Interviewer: A proline on one of the target's loops has a tryptophan, a phenylalanine and a tyrosine from the binder gathered around it. The target is a VOC family protein from the FCB group, and the design is a 64-residue minibinder.

The target sequence is: MESDFDYQMPSYTTLMVHDLNISTRWYCDTLGFSLISQMPGAQGDPIMSHLRWAPHADLILMEEGPNSLIASIRGAGVTLNFTVLRESVDAIAERVRRDGNVQVSGPHDRPWNAREVIVIDPNGYRLNFTEPLRAPVDSDDLMNDVKKEITLN

The starting design is: SLSNDVEKAKKIAPNVWRLKVRSKKTGKIYYIYFKYLDPKGTYVEITAKDEDGKVKYRFYLLVQ

Predicted complex (target, then binder):
């Protein structure tokens, strides 16, 4: 039993990426992930980046090989959800749009009292950044918005 | 930046690389070991140790 570990990693996701340098910079500089370490390949160049969103919320970016994991199945049916901790969903959305070259949907106010932005990363992975709505100026306005959203769907 | 300072990894054995990382927040030093478990380099053990040699975390990756 490995009872000595001070930092638990109960769950971590590996994403295969087209270009490790580009994706690492984008995740860190545009989205605000922290870079923990990079693993060298046989030639010494990095082939993996270990990122962290928040304590125990780790993400692995792995340089994809010459072939194989690309195309239409990249992350199909998967959304990675991140609760924002240090800045607002709007701040992230603004920075992602300013950087450009990716699809952005939102920010949206959701019926479950959350504000969210959906981002398709440079590789095609779907990310959602979410935060609880602050107390609205008028709670009736919030409930009316929820009713409108449900009706129009 | 609030991220770690990550130096270039050094090969310390035929199948092991060591990376020195310094936390910008605390100044603490950590050593990350990447141990290739097979001759083809498919399986990697990743171990992080503090300066006292205490294992902070360990996990495994499949390359490719």
């Amino acid at each position: 039993m490995e009872s000595d570990f001070d930092y638990q990693m109960p769950s971590y996701t590996t994403l295969m990426v087209h270009d490790l340098n580009i994706s690492t910079r984008w995740y860190c500089d545009t989205l605000g992930f922290s870079l923990i370490s990079q693993m060298p390949g046989a030639q010494g160049d990095p082939i993996m980046s270990h990122l962290r969103w928040a304590p125990h919320a780790d993400l692995i970016l792995m340089e994809e090989g010459p072939n194989s994991l690309i195309a239409s199945i990249r992350g199909a049916g998967v959304t990675l959800n991140f609760t924002v901790l240090r800045e607002s969903v709007d701040a992230i959305a603004e920075r992602v749009r300013r950087d450009g070259n990716v699809q952005v949907s939102g920010p949206h106010d959701r019926p479950w009292n959350a504000r969210e932005v959906i981002v398709i990363d440079p590789n095609g992975y779907r990310l959602n950044f979410t935060e609880p709505l602050r107390a609205p100026v008028d709670s009736d306005d919030l409930m009316n918005d929820v009713k409108k959203e449900i009706t129009l769907n | 930046s609030l991220s770690n300072d990550v130096e270039k990894a050094k090969k310390i054995a035929p199948n092991v690389w060591r990376l020195k990382v310094r936390s910008k927040k605390t100044g603490k030093i950590y050593y990350i070991y990447f141990k290739y478990l097979d001759p083809k380099g498919t399986y990697v053990e990743i171990t992080a140790k503090d300066e006292d040699g205490k294992v902070k975390y360990r996990f495994y990756l499949l390359v490719q």

How do they meet?

Designer: Every structure and outcome here is computed, so however believable an effect sounds, it is not a measurement. The binder's W17, F34 and Y36 meet that proline, target P40. Its sixth strand hydrogen-bonds to target D6, Y7 and Y12, while its first strand lies by target L35 and I36. Each trial makes swaps in the parent sequence, the best design so far.

Interviewer: Start with Y57D. The binder's Y57, on the sixth strand, rests against target Y7, M9 and H50. Is the variant predicted to bind better?

Designer: No, predicted worse. Aspartate only grazes target F5, Y7 and M9. A short, charged side chain probably cannot replace a ring on this largely nonpolar surface.

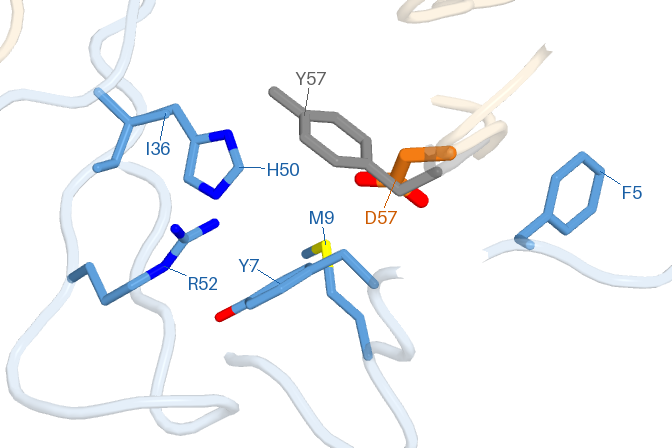
Y57D is shown near target F5, Y7, M9 and H50, with the old side chain gray, the new one orange and target residues blue. These views use one predicted model apiece and draw its polar contacts as dashes; the description keeps to bonds found in a majority of the models.

Interviewer: L2Y changes a binder loop residue with no steady target contact. What is the predicted effect on binding?

Designer: Improvement, so Y2 joins the parent sequence. The tyrosine only brushes target L35, and elsewhere binder R58 gains a salt bridge to target E2. The ring's own contacts hardly explain the gain.

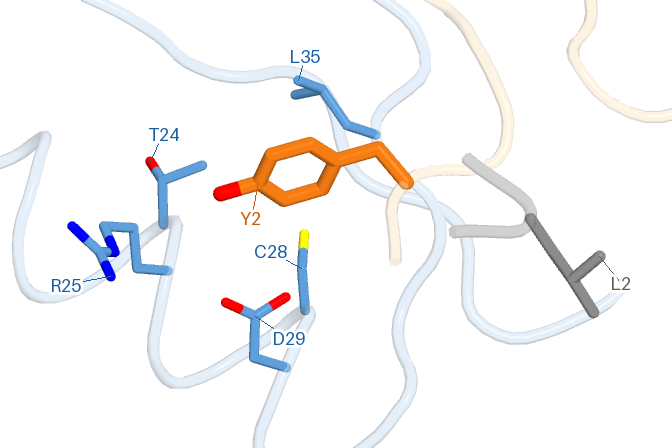
L2Y is shown near target R25, C28 and L35, with the old binder laid onto the new pose.

Interviewer: Y2L and W17Y come together. Binder Y2 brushes target L35, and W17, on the third strand, covers target P40 and G44. Is affinity expected to rise or fall?

Designer: It is expected to fall sharply. L2 sits against target L35, while Y17 keeps P40 but loses G44. Binder S3, N4 and R58 each lose an interaction too. The smaller ring may cover the loop less well, but the trial also undoes a favorable swap, so W17Y cannot take all the blame.

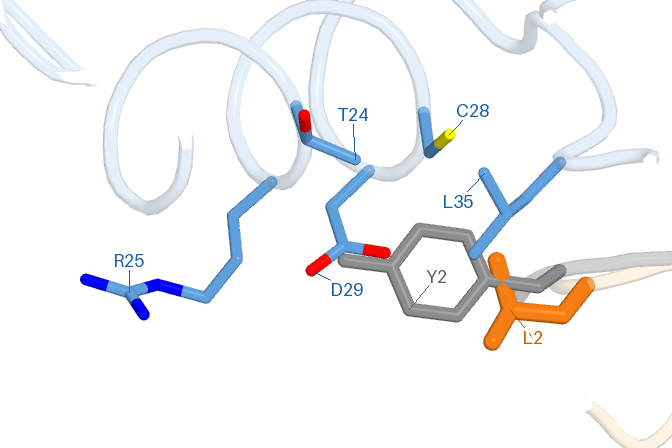
Y2L is shown near target R25, C28 and L35.

Interviewer: Take I32L with F59S. Binder I32 grazes target S37, while F59, on the sixth strand, nestles among target M9, Y12, H50 and I60. Is this a better binder in the prediction?

Designer: No, it is predicted to be far worse. The variant has no reliable placement on the target, so its contacts cannot be read. Losing the ring is a plausible cause, though the two swaps are not separated.

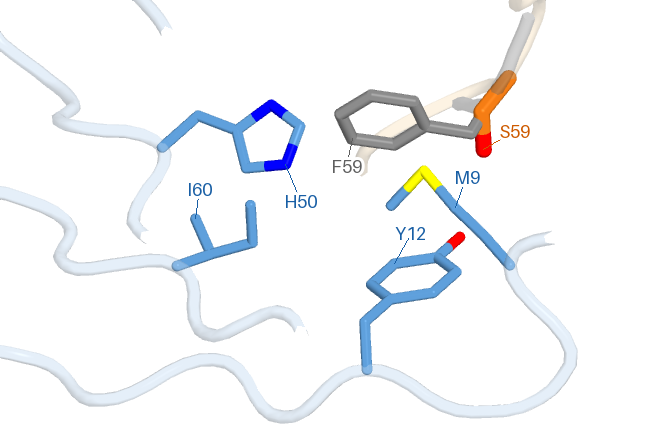
F59S is shown among target M9, Y12, H50 and I60, with the variant laid onto the earlier design's pose.

Interviewer: L19I alters a third-strand leucine that lies against target S37 and Q38. What is your word for the computed effect?

Designer: Decline. Isoleucine keeps just a faint touch on target Q38. It is equally hydrophobic but branches nearer the backbone, which may spoil its reach.

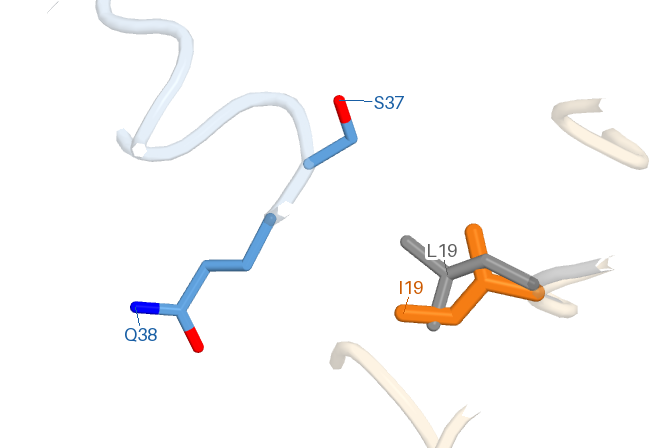
L19I is shown beside target S37 and Q38.

Interviewer: V55T changes a binder loop valine that leans on target F5. Does it gain or lose predicted affinity?

Designer: Neither, and the parent sequence keeps valine. Threonine leans on target F5 too. The two have similar shapes, and the position seems to tolerate a hydroxyl.

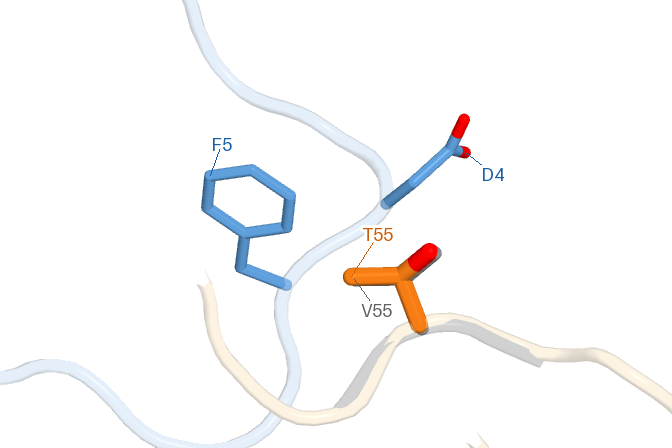
V55T is shown beside target D4 and F5.

Interviewer: Consider N4M. Binder N4 pairs its backbone with that of target L35, and both touches I36 and hydrogen-bonds to its backbone. Is methionine predicted to do better?

Designer: No, worse. M4 still touches target I36, but both hydrogen bonds go, as does binder S3's contact with target S34. Methionine lacks the amide that probably helps align this stretch with the target strand.

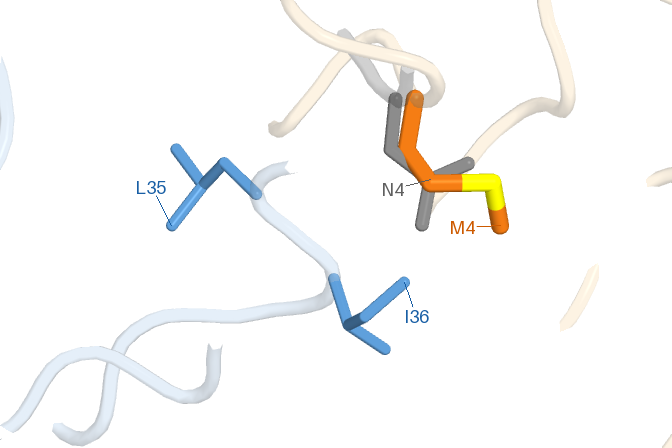
N4M is shown beside target L35 and I36.

Interviewer: S3M replaces that loop serine resting on target S34. How would you sum up the modelled effect?

Designer: Decline. M3 lies against target L35 instead, and binder R58 loses its salt bridge to target E2. The longer side chain may seat the loop differently.

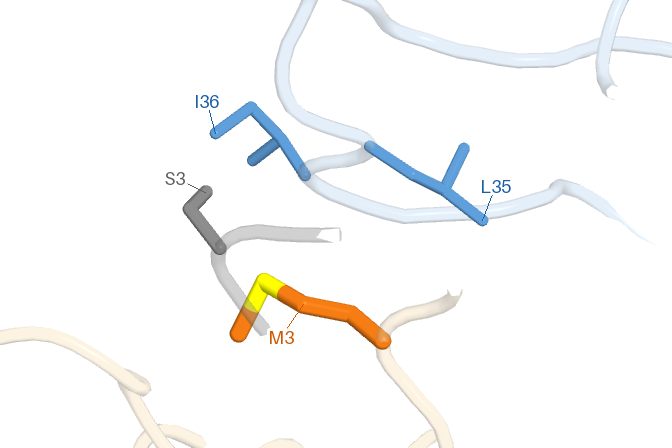
S3M is shown near target L35 and I36, with the old binder laid onto the new pose.

Interviewer: F59L puts leucine where the binder's ring meets target M9, Y12, H50 and I60. Which way does predicted affinity go?

Designer: Down. L59 reaches target M9 and Y12 but misses H50 and I60. Binder Y60 loses its backbone hydrogen bond to target Y12, L61 its contact with target I60, and R58 its salt bridge. Being hydrophobic is apparently not enough, and the ring's size and shape may also hold its neighbors in place.

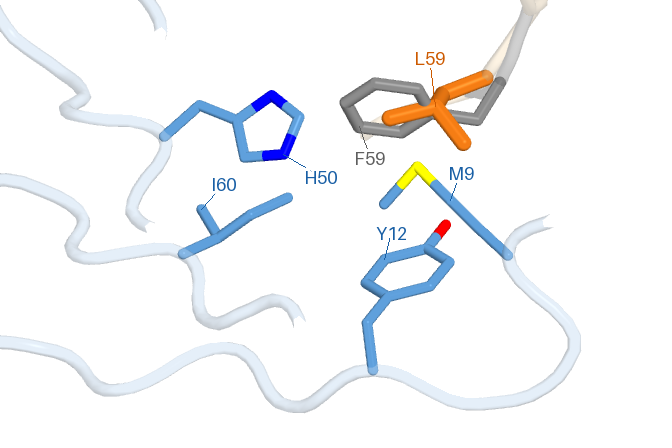
F59L is shown among target M9, Y12, H50 and I60.

Interviewer: R58L replaces the sixth-strand arginine that pairs with target E2 and lies on F5. Is stronger binding predicted?

Designer: No, the prediction is weaker binding. Leucine keeps target F5 but cannot form the salt bridge. Binder N4 and V6 also lose interactions with target L35, and binder F34 with target Q38, so the cost may go beyond charge.

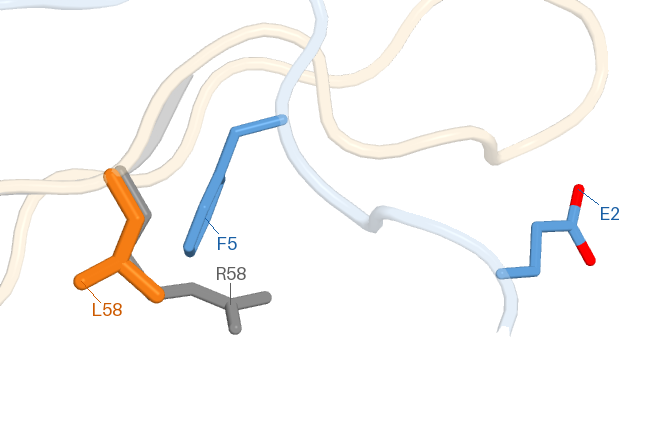
R58L is shown beside target E2 and F5.

Interviewer: S3N comes with R58P. The serine touches target S34, and the arginine target E2 and F5. Can you give the predicted consequence?

Designer: Decline, and a large one. No dependable bound arrangement emerges. Proline lacks a backbone NH and tends to disrupt strands, making it the likelier culprit, but S3N may contribute.

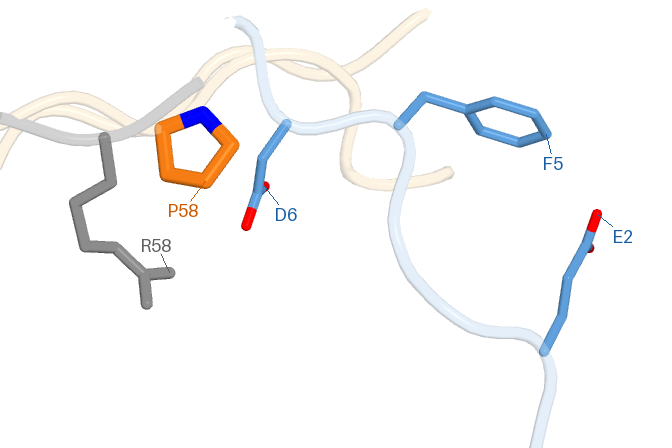
R58P is shown near target E2, F5 and D6.

Interviewer: F34I changes a fourth-strand ring spanning target Q38, M39 and P40. Does the variant gain or lose affinity?

Designer: It loses predicted affinity. I34 keeps target M39 and P40 but not Q38. Binder I32 picks up target S37, while binder L19 loses it and W17 loses target G44. The broad ring probably supports the packing around it.

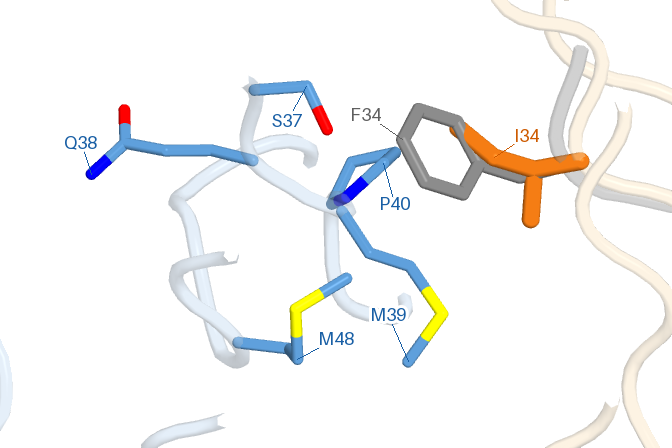
F34I is shown near target Q38, M39 and P40.

Interviewer: N4K swaps the asparagine that hydrogen-bonds to target L35 and I36. Is this predicted to be the better binder?

Designer: No, predicted far worse. Lysine finds no lasting contact, binder S3 leaves target S34, and R58's salt bridge goes. As with methionine, a long side chain seems a poor substitute for a compact amide, and the charge may add to the cost.

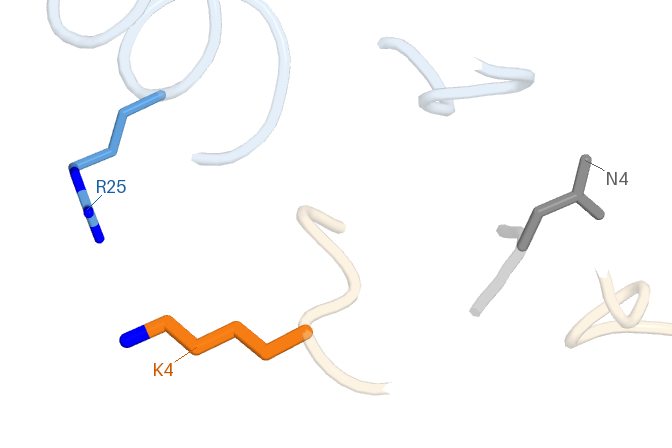
N4K is shown near target R25, with the old binder laid onto the new pose.

Interviewer: Y2H replaces the tyrosine that brushes target L35. What is the prediction?

Designer: Decline. Histidine just skims target S34. A larger, less polar ring may suit this spot, but such faint contacts explain little.

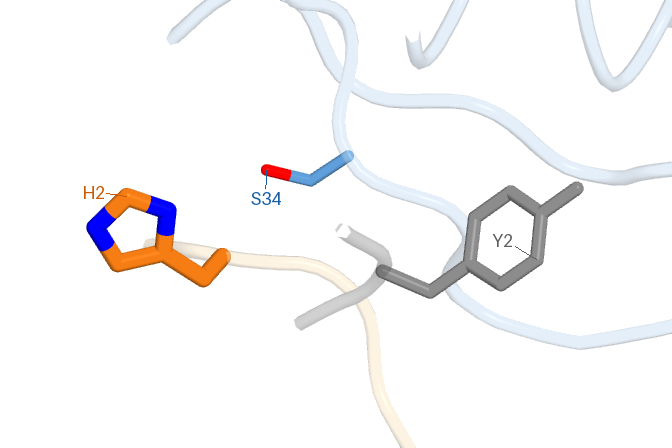
Y2H is shown near target S34, with the old binder laid onto the new pose.

Interviewer: L19Q changes the leucine lying against target S37 and Q38. Is affinity gained or lost?

Designer: A gain is predicted, and Q19 enters the parent sequence. It rests on target Q38 and hydrogen-bonds to its backbone, a bond neither leucine nor isoleucine can offer, which probably explains the benefit. Binder N4 trades its earlier hydrogen bonds for one from its side chain to target L35's backbone. Binder V6 gains target S37, K8 gains target G44, and S3 loses target S34.

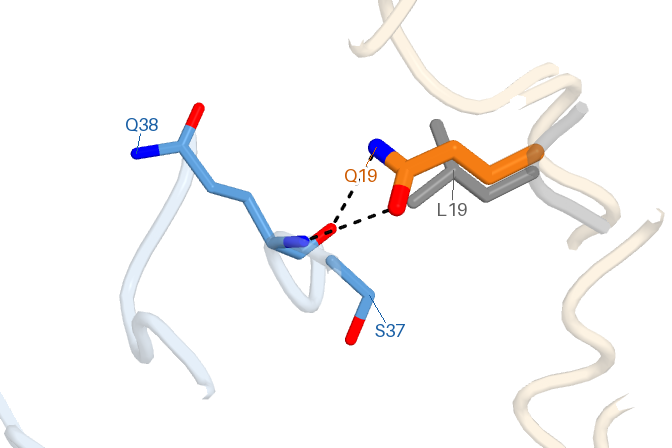
L19Q is shown beside target S37 and Q38.

Interviewer: F59D puts aspartate in place of the ring among target M9, Y12, H50 and I60. Which word describes the computed result?

Designer: Decline, a steep one. D59 merely grazes target Y12, and the binder shifts. Its S3 and N4 find new partners in target L35 and D4, but N4's former bond goes, along with contacts from binder K8 and I32. A charge probably fits badly in this largely hydrophobic patch.

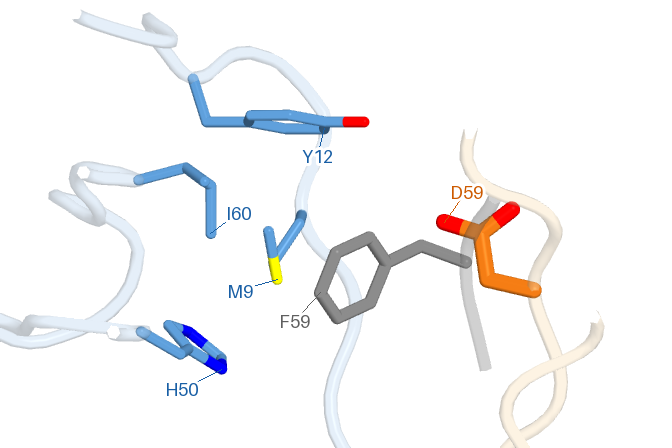
F59D is shown among target M9, Y12, H50 and I60.

Interviewer: I32V is paired with L62F. Binder I32 now sits on target S37, and binder L62 lightly touches target M62. Is the pair predicted to bind better?

Designer: Yes, predicted better, and both are carried forward. V32 and F62 make much the same contacts as before. Elsewhere, binder S1 hydrogen-bonds to target D29, and Y30 touches target I36 and bonds to its backbone, while binder K56 loses its packing and salt bridge with target D6. The interface may settle differently, but neither swap can be credited alone.

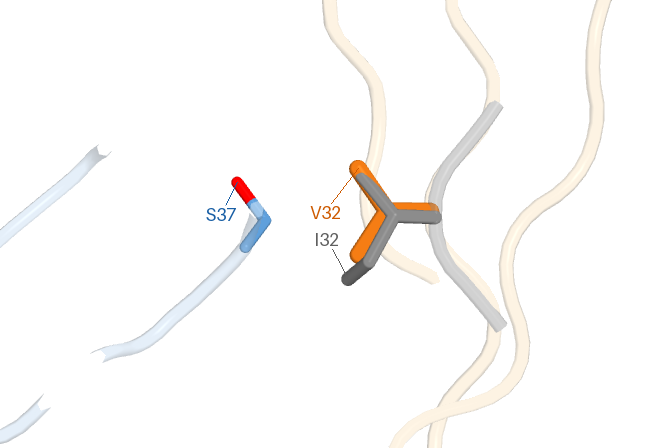
I32V is shown beside target S37.

Interviewer: Y2F removes the hydroxyl from a ring that now lies against target R25, C28 and L35. Does expected affinity rise or fall?

Designer: Neither, so Y2 stays. F2 keeps those contacts and adds target T24. Binder V6 gains target Q38, while S1 loses its bond to target D29. Taken with leucine and histidine, this suggests the six-membered ring matters more than the hydroxyl.

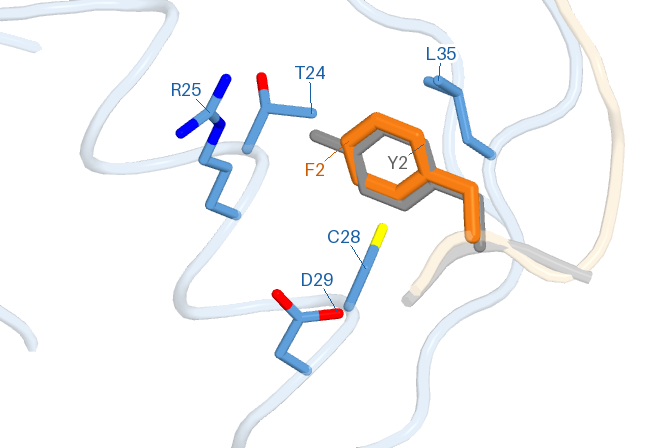
Y2F is shown near target T24, R25, C28, D29 and L35.

Interviewer: K8H changes a binder loop lysine that now only skims target G44 and D45. Is it predicted to be better?

Designer: No, predicted comparable, and K8 stays. Histidine skims target G44, and binder S1 loses its bond to target D29. Position 8 seems too peripheral for this swap to matter much.

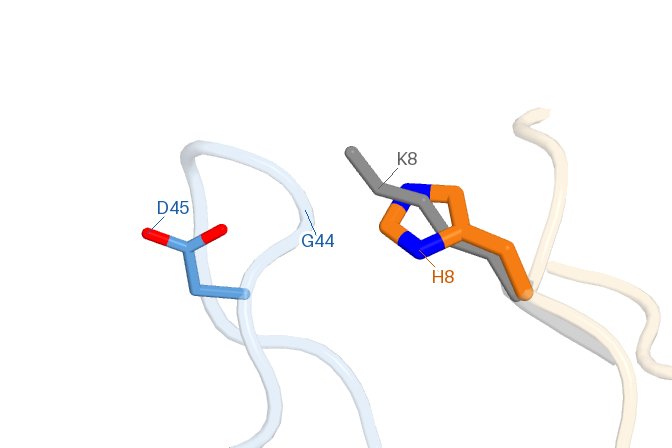
K8H is shown beside target G44 and D45.

Interviewer: Which design comes out best overall?

Designer: The one carrying L2Y, L19Q, I32V and L62F. It is predicted to bind far better than the start, with a confidently modelled interface.

Its sequence is: SYSNDVEKAKKIAPNVWRQKVRSKKTGKIYYVYFKYLDPKGTYVEITAKDEDGKVKYRFYLFVQ

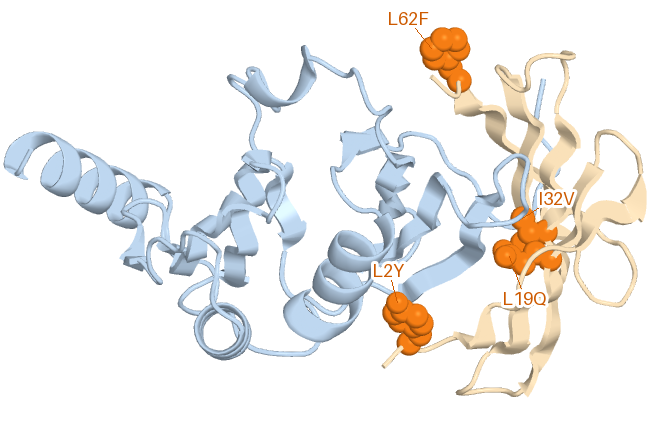
The final complex is shown with the target pale blue, the binder pale orange and the side chains that differ from the start as orange spheres.

Interviewer: What does this target want from a binder?

Designer: The predictions favor a strand hydrogen-bonded to target D6, Y7 and Y12 that lays aromatic rings, binder Y57 and F59, over the patch around target M9 and H50. Between them, arginine is preferred at 58, although its salt bridge is absent from the final model. Broad rings also suit the loop around target P40: binder F34 and, less certainly, W17.

Along target L35 to Q38, they favor amides that can bond to the backbone, binder N4 and Q19. Tyrosine or phenylalanine suits binder position 2, beside the target helix, and serine does better than methionine at 3. Binder V32 and F62 are favored as a pair, while positions 8 and 55 tolerate the swaps tried.

They argue against aspartate at binder positions 57 and 59, smaller aliphatic replacements for the rings at 34 and 59, long side chains at 4, isoleucine at 19 and, probably, proline within the sixth strand.